# Mutations of a minibinder against TsaE

A phenylalanine in a helix, close in sequence to two aspartates and two tyrosines, was the landmark of this site on TsaE, the tRNA threonylcarbamoyladenosine biosynthesis protein from Mycoplasmatota. All structures and binding effects described here were computed, not measured in a laboratory.

Target sequence: MKFVFKKDEKLDSLVDYILSFKNLEAILLNGELGAGKTTLVSQIAKKLNITKPIVSPTFNTILIYDKLVHIDAYKLTGDLFAYEDYFEDKLVAIEWAKNIKHDFKNYLEINVYFDKDQNHVFEILNKE

Starting binder, 82 residues: NNLTPEEYERQSNEVAEEAQRVIEALEAGEEVDEGLIAEIERALKELIEQGKGFDDEQVAVNARVARKLLEQLARVAEEARQ

Predicted complex (target, then binder):
């Protein structure tokens, strides 16, 4: 399943789709730098009424918000044991998720890239 | 305490990266130098202690992560010795 957005278009249809899942534990984001991973997390956070700014975690591997955990796994390997205490009752958004091992039962795996027309493509791999 | 919260976070991330690589190597049955394991355990213990000197939410998060990594590393290293 693919969602395609023009430059600077809001991601409302994708955000609404993601948040339609009642028991969603995580979204696992992989893709090119600047393709839209952090932008998606920011728009999800806005929909969840998180008032703190969502920033790229340049110096922090994990940022904890109300209802949201934001992990940048760019430099991580292995499992999520050290971070799991923060996951209860939150959506976990992991950028560079191919770098880590997880055992989430209910998750969306999303590839984020540009198409030939420079549109932002969000491809959900584990849904038809 | 000689570190700012930002410097503490950078140090904690660097130690966490190395701890996770060593944990993964040990879990895969790879041979890891005991001196390196001891060095990482010492660094994690230092981060936990230094974290007590801050009144900062993110430092508290990173200090708790260090505590969990120390627990995980100690367990995996002990299993690898048996």
């Amino acid at each position: 399943m693919k969602f395609v957005f023009k430059k600077d278009e809001k991601l409302d249809s994708l955000v609404d789709y993601i948040l339609s899942f009642k028991n969603l534990e995580a979204i696992l984001l992989n893709g090119e730098l600047g393709a839209g991973k952090t932008t998606l997390v920011s728009q999800i956070a806005k929909k969840l009424n998180i008032t703190k700014p969502i920033v790229s975690p340049t110096f922090n591997t994990i940022l904890i918000y109300d209802k949201l955990v934001h992990i940048d796994a760019y430099k991580l390997t292995g499992d999520l044991f050290a971070y799991e205490d923060y996951f209860e009752d939150k959506l976990v958004a992991i950028e560079w998720a191919k770098n880590i091992k997880h055992d989430f039962k209910n998750y969306l795996e999303i590839n984020v890239y540009f198409d030939k027309d420079q549109n932002h493509v969000f491809e959900i791999l584990n849904k038809e | 305490n000689n570190l700012t919260p930002e410097e503490y976070e950078r140090q904690s991330n660097e130690v966490a990266e190395e701890a996770q690589r060593v944990i993964e190597a040990l879990e895969a049955g790879e041979e890891v130098d005991e001196g390196l394991i001891a060095e990482i355990e010492r660094a994690l213990k230092e981060l936990i202690e230094q974290g007590k000197g801050f009144d900062d939410e993110q430092v508290a998060v990173n200090a708790r992560v260090a505590r969990k990594l120390l627990e995980q590393l100690a367990r995996v290293a002990e299993e690898a010795r048996q």

In the starting model, the binder's third helix lay along target F81, A82, Y83, D85 and Y86 and reached the strand carrying I62 and I64. Its first helix met the target loops around F59 and K75. Each mutant was made from and compared with the baseline, meaning the best design up to that point.

## E9→W/R75→A

Binder E9, in helix 1, rested against target N60, while binder R75, in helix 3, grazed target F81. As a result of the two mutations, predicted affinity decreased, and the starting design remained the baseline. W9 still lay against N60, and A75 had no lasting contact. The bulky ring found no new partner, but either mutation could have caused the loss.

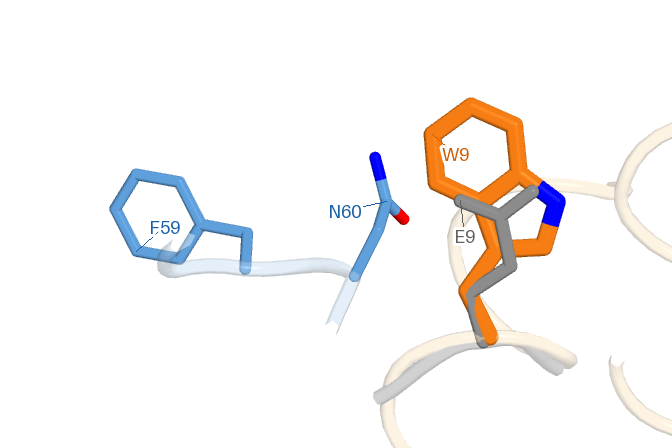
E9→W beside target F59 and N60, with the old side chain in gray, the new one in orange and target residues in blue. Throughout, dashed lines are the polar contacts of just the one model drawn; a bond that most other predictions lack is treated as absent in the text.

## E9→V/R10→A

This mutant changed E9, next to target N60, together with R10, which brushed target F59. Carrying both mutations, the binder was essentially unchanged in predicted binding, and neither was kept. V9 maintained the N60 contact, whereas A10 made no steady contact. Packing against N60 apparently did not require a glutamate.

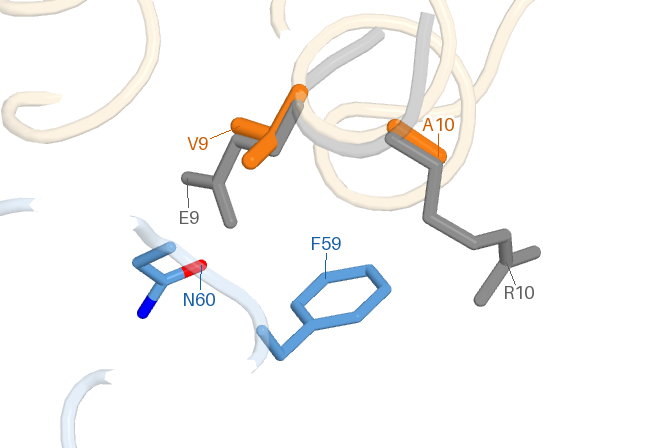
E9→V/R10→A with target F59 and N60.

## E6→R/E17→F

In helix 1, E6 had no stable partner on the target, and E17 lay against target K75. Predicted affinity improved greatly over the baseline, and both mutations were carried forward. F17 contacted target L76 as well as K75, while R6 had no steady contact in this model. A phenyl ring can cover a leucine and the hydrocarbon stem of a lysine, which offers a plausible explanation, although neither mutation was tested alone.

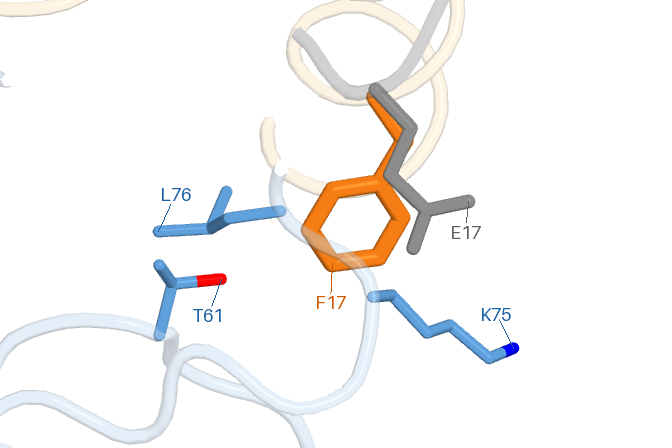
E17→F with target T61, K75 and L76.

## L69→G

L69, in helix 3, sat against target A82. With glycine in its place, the binder was predicted to underperform the baseline by a wide margin, and the mutation was dropped. The mutant could not be placed reliably on the target. Glycine removes the nonpolar side chain and tends to destabilize helices, so both packing and helix stability may have suffered.

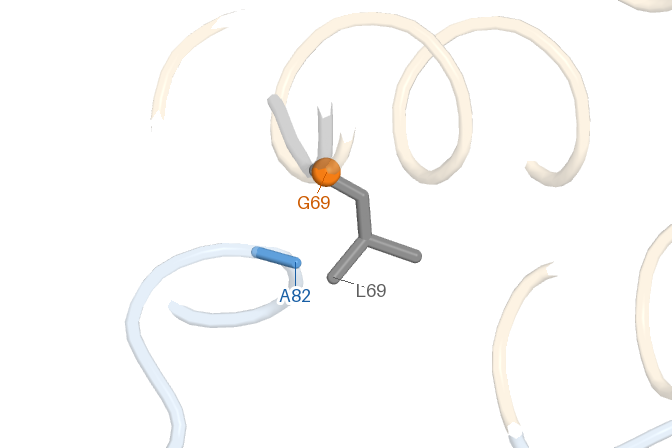
L69→G laid onto the earlier design's pose, beside target A82.

## K68→N

Binder K68 lay across target F81 and A82 and formed a salt bridge with D85. The asparagine mutant was computed to bind about as strongly as the baseline, so lysine stayed. N68 touched A82 and hydrogen-bonded to its backbone and to D85. These bonds may have compensated for the lost salt bridge and F81 packing.

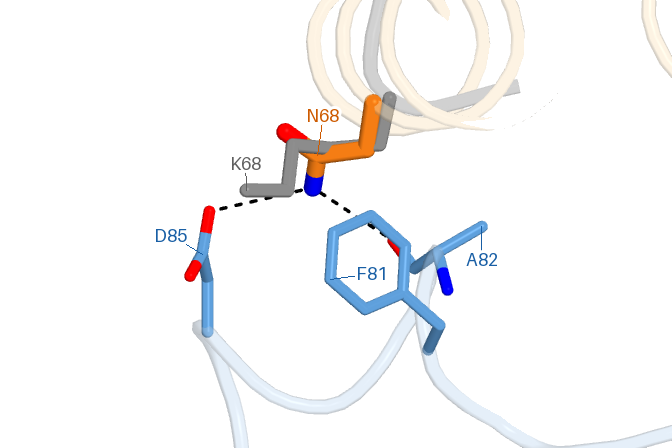
K68→N with target F81, A82 and D85.

## Q72→M

Q72, in helix 3, hydrogen-bonded to target D79 and leaned on F81. As a result of Q72→M, predicted affinity fell sharply, and the baseline stood. Methionine kept the F81 contact but lost the hydrogen bond. Elsewhere, binder F17 gained contact with target T61, and binder E27 no longer sat near the like-charged D79. That these shifts did not rescue the mutant suggested that the bond to D79 mattered.

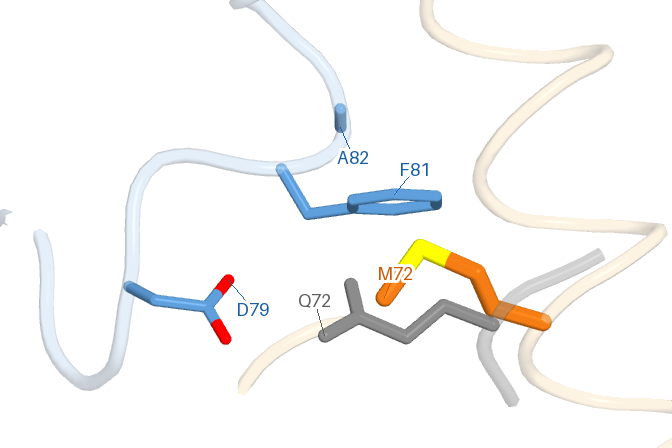
Q72→M with target D79, F81 and A82.

## V65→L

V65, midway along the contact face of helix 3, touched target Y83. Carrying leucine there, the binder was severely impaired in predicted binding, and valine was retained. No dependable bound arrangement emerged. Leucine is also nonpolar and suits helices well, so the likeliest problem was its longer reach in a tight space.

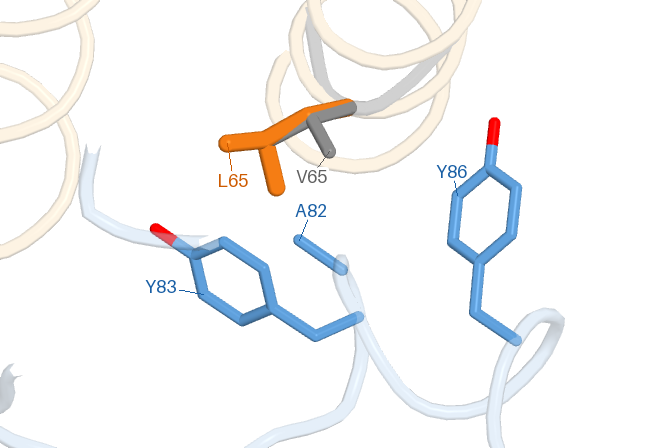
V65→L laid onto the earlier design's pose, with target A82, Y83 and Y86.

## F17→E/E71→Y

Binder F17, which covered target K75 and L76, went back to glutamate, and E71, at the edge of target F81, became tyrosine. Predicted affinity was greatly diminished versus the baseline, and the pair was discarded. E17 touched only K75, while Y71 settled against F81. The result was consistent with a need for the ring at position 17, though a penalty from the tyrosine could not be excluded.

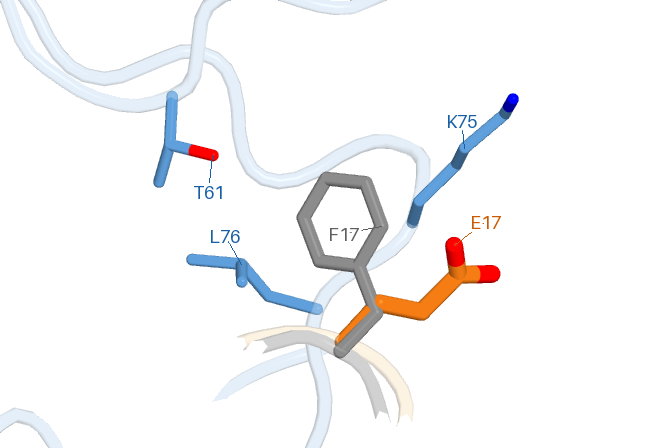
F17→E with target T61, K75 and L76.

## N62→Q

Binder N62 made only glancing contact with target N60. With glutamine in place, the binder appeared in the predictions to underperform the baseline, which was kept. The longer amide skimmed target I62 instead. Such faint contacts did not explain the loss.

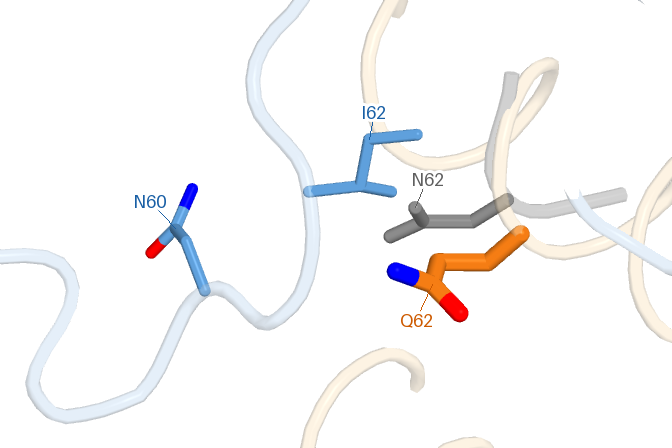
Binder N62→Q with target N60 and I62.

## Q58→V

Binder Q58 hydrogen-bonded to the backbone of target I62, in the strand. The valine mutant was predicted to bind less strongly than the baseline and was set aside. V58 only grazed target N60, although binder F17 and Q20 both gained contact with target T77. A short, branched, nonpolar side chain probably suited this polar spot poorly, and valine is also less favorable in a helix.

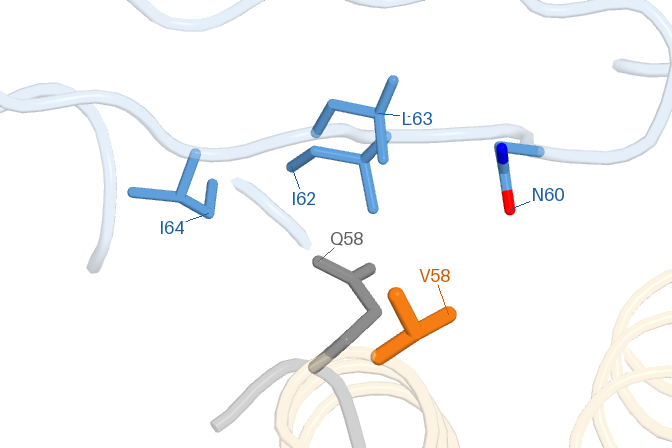
Q58→V with target N60, I62, L63 and I64.

## L69→M/Q72→S

Binder L69 touched target A82, and Q72 engaged target D79 and F81. As a result of the paired mutations, computed affinity dropped steeply, and neither was adopted. M69 reached both F81 and A82, and S72 touched F81 without bonding to D79. The binder also lost a salt bridge from E24 to target K101 and the packing of K68 against F81, while its E27 was no longer near D79. The missing D79 bond echoed Q72→M, but was not isolated here.

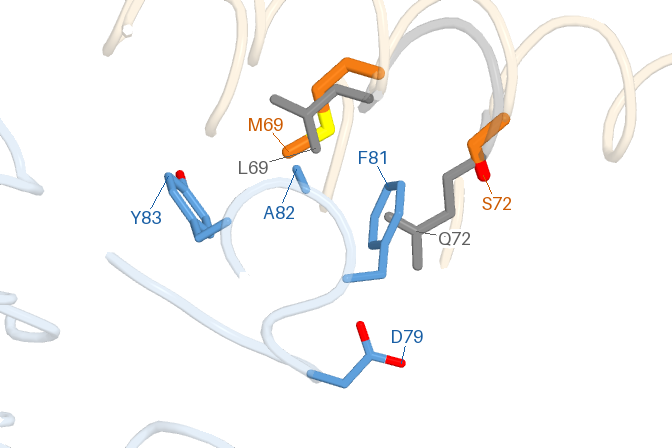
L69→M/Q72→S with target D79, F81, A82 and Y83.

## E9→I

In the baseline, binder E9 only skimmed target F59 and N60. Carrying isoleucine, the binder was improved in predicted binding and became the new baseline. I9 packed against F59, although binder V61 lost contact with target I64. A medium-sized nonpolar side chain probably suited the phenyl ring better than a carboxylate did. Tryptophan and valine had contacted N60 instead, and each had come with a second mutation.

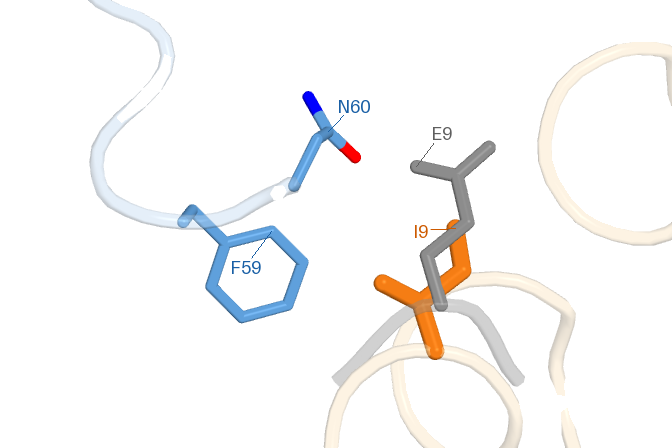
E9→I with target F59 and N60.

## R21→Q

R21, in helix 1, made marginal contact with target T77. Predicted affinity for R21→Q was diminished versus the baseline, so arginine stayed. Q21 was just as loosely associated with T77, and binder F17 gained contact with that threonine. The contacts offered no clear reason for the decline.

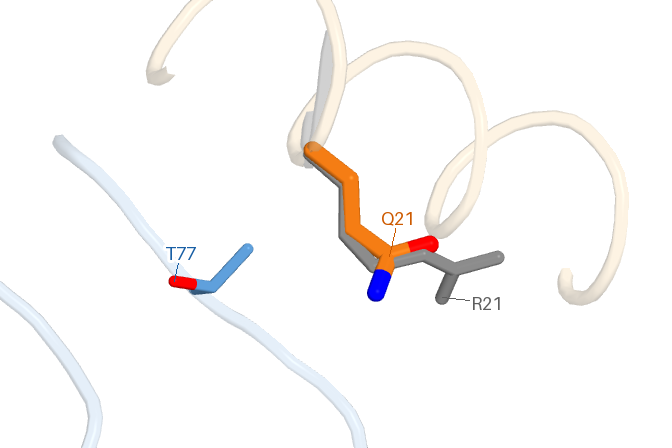
R21→Q beside target T77.

## V61→E

Binder V61 rested on target Y86. With glutamate in place, the binder was predicted to fall far short of the baseline, and the mutation was rejected. Its position on the target was uncertain, so no new contacts could be assigned. Burying a charge against this largely nonpolar patch was probably costly.

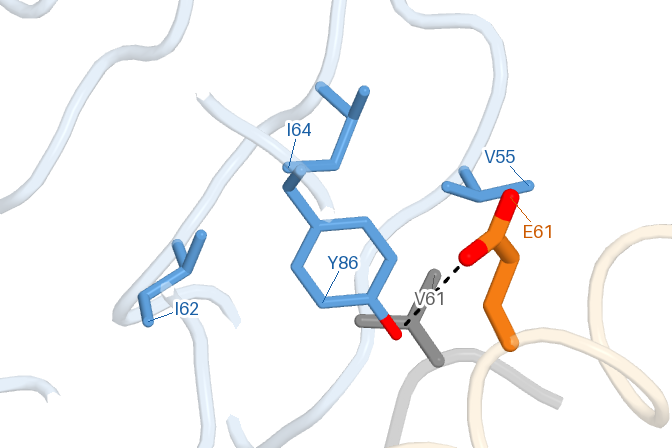
V61→E with target V55, I62, I64 and Y86.

## K68→R/Q72→H

Binder K68 contacted target F81, A82 and D85, while Q72 bonded to target D79 and touched F81. The double mutant was computed to bind much less strongly than the baseline and was not kept. R68 preserved the packing and the D85 salt bridge and added a hydrogen bond to the F81 backbone. Binder Q20 also gained bonds to the backbone of target T77 and D79. H72 stayed on F81 but made no bond to D79, a loss shared by the other replacements of Q72 and a plausible, unproven cause.

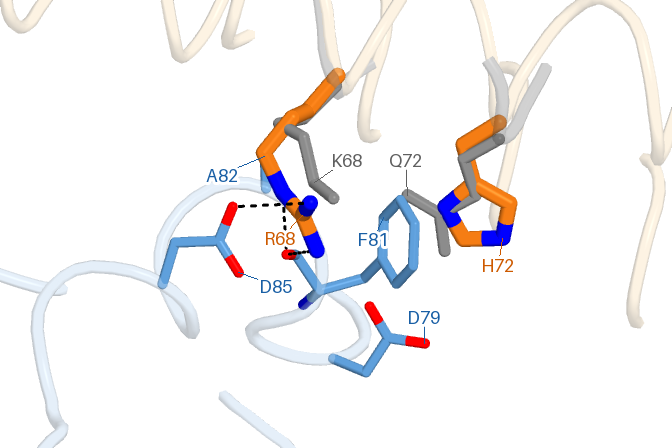
K68→R/Q72→H with target D79, F81, A82 and D85.

## R64→H

Binder R64 lay against target D85 and Y86, forming a salt bridge with the aspartate. As a result of R64→H, predicted affinity increased, and the mutation joined the baseline. H64 hydrogen-bonded to D85 and remained against Y86. The compact ring may have served both partners while giving up less flexibility than a long arginine.

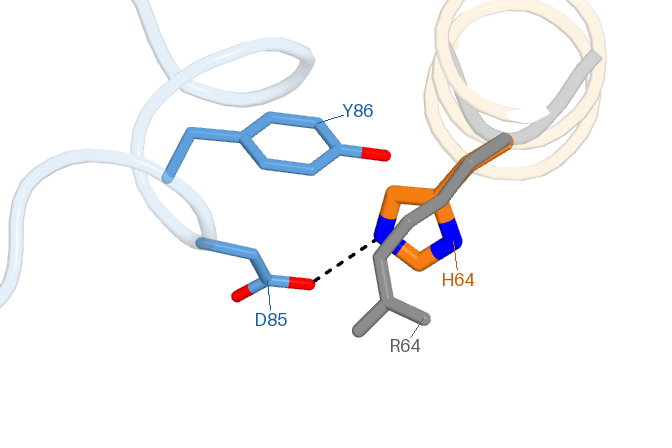
R64→H with target D85 and Y86.

## R6→K/K68→I

In this baseline, binder R6 lay against target F59, and K68 against target F81 and A82. Carrying the two mutations, the binder was heavily impaired in predicted binding, and both were dropped. I68 kept the same partners, but K6 had no steady contact. Binder I9 and R10 also left F59, with I9 shifting to target N60. The release of F59 may explain the loss, though removing a polar group near target D85 could also have contributed.

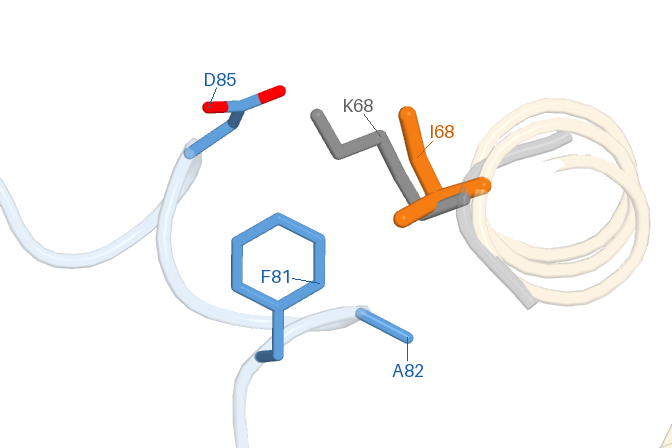
K68→I with target F81, A82 and D85.

## V61→I

Binder V61 touched both target I64 and Y86 in the baseline model. With isoleucine in place, the binder was predicted to roughly match the baseline, and valine was retained. I61 had the same partners. Taken with V61→E, this suggested that the patch tolerated a little more bulk provided it was nonpolar.

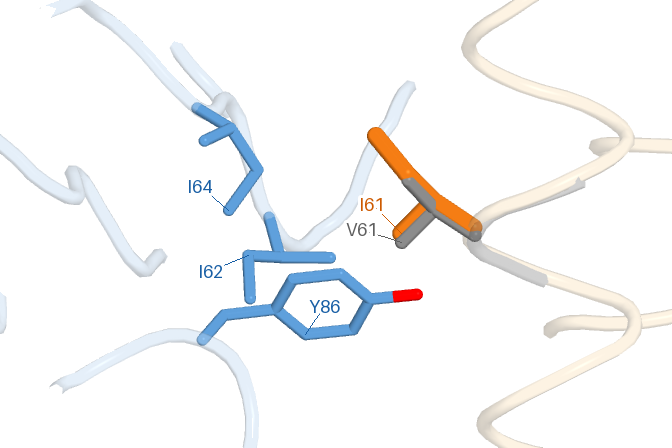
V61→I with target I62, I64 and Y86.

## Q58→N

Binder Q58 touched target N60 and bonded to the backbone of target I62. The asparagine mutant was expected to bind about as strongly as the baseline, which stayed unchanged. N58 only brushed target N60 and L63. Both asparagine and valine lost the backbone bond but only valine fared worse, so polarity or shape may have mattered more than the bond itself.

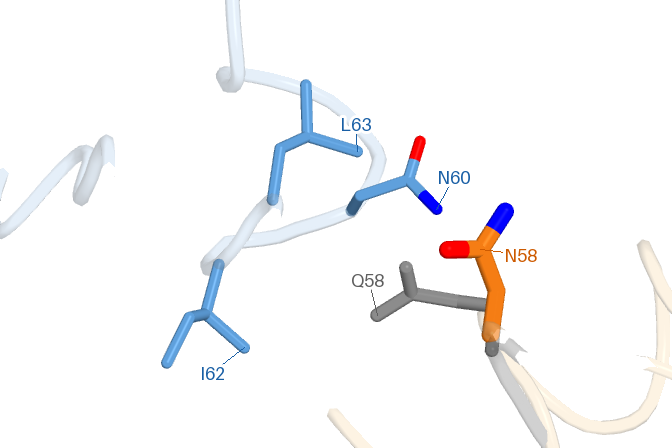
Q58→N with target N60, I62 and L63.

## E6→R/E9→I/E17→F/R64→H

The best design overall carried these four mutations. It was predicted to bind far better than the starting design, and its interface was modelled with confidence.

Final sequence: NNLTPREYIRQSNEVAFEAQRVIEALEAGEEVDEGLIAEIERALKELIEQGKGFDDEQVAVNAHVARKLLEQLARVAEEARQ

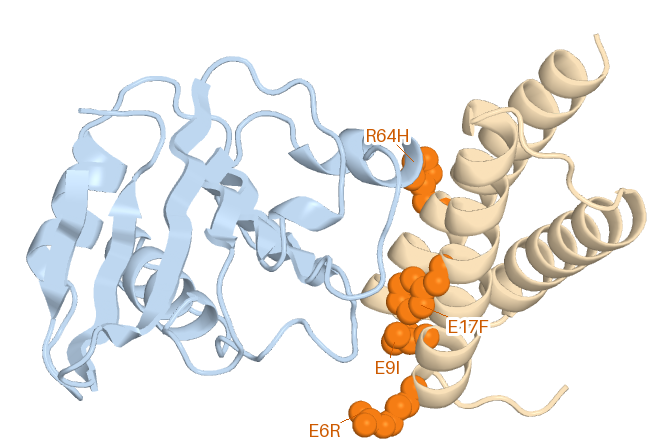
The whole final complex, with the target in pale blue, the binder in pale orange and the side chains that differ from the start as orange spheres.

## What TsaE wanted from a binder

Along binder helix 3, the predictions favored a closely fitted nonpolar strip: valine or isoleucine at 61 against target I64 and Y86, valine at 65 against Y83, and leucine at 69 against A82. Beside it, they favored polar side chains that could also pack. Histidine at 64 served target D85 and Y86, glutamine at 72 served D79 and F81, and position 68 accepted lysine or asparagine. At 58, either amide was acceptable.

On helix 1, the predictions favored isoleucine at 9 against target F59 and, as a pair, arginine at 6 near F59 with phenylalanine at 17 over target K75 and L76. In the final model, binder N13 bonded to the target's F59–T61 loop, and binder E24 and E57 formed salt bridges with target K101 and K52, respectively, but these positions were never varied.

The single mutations most strongly disfavored were an acid at binder position 61, the longer leucine at 65, glycine at 69 and methionine at 72. Every mutant that lost the bond from Q72 to target D79 was predicted to bind far worse, even when it gained contacts elsewhere. Smaller penalties argued against valine at 58 and glutamine at 21 or 62, the latter two showing that a residue with little target contact was not necessarily free to change.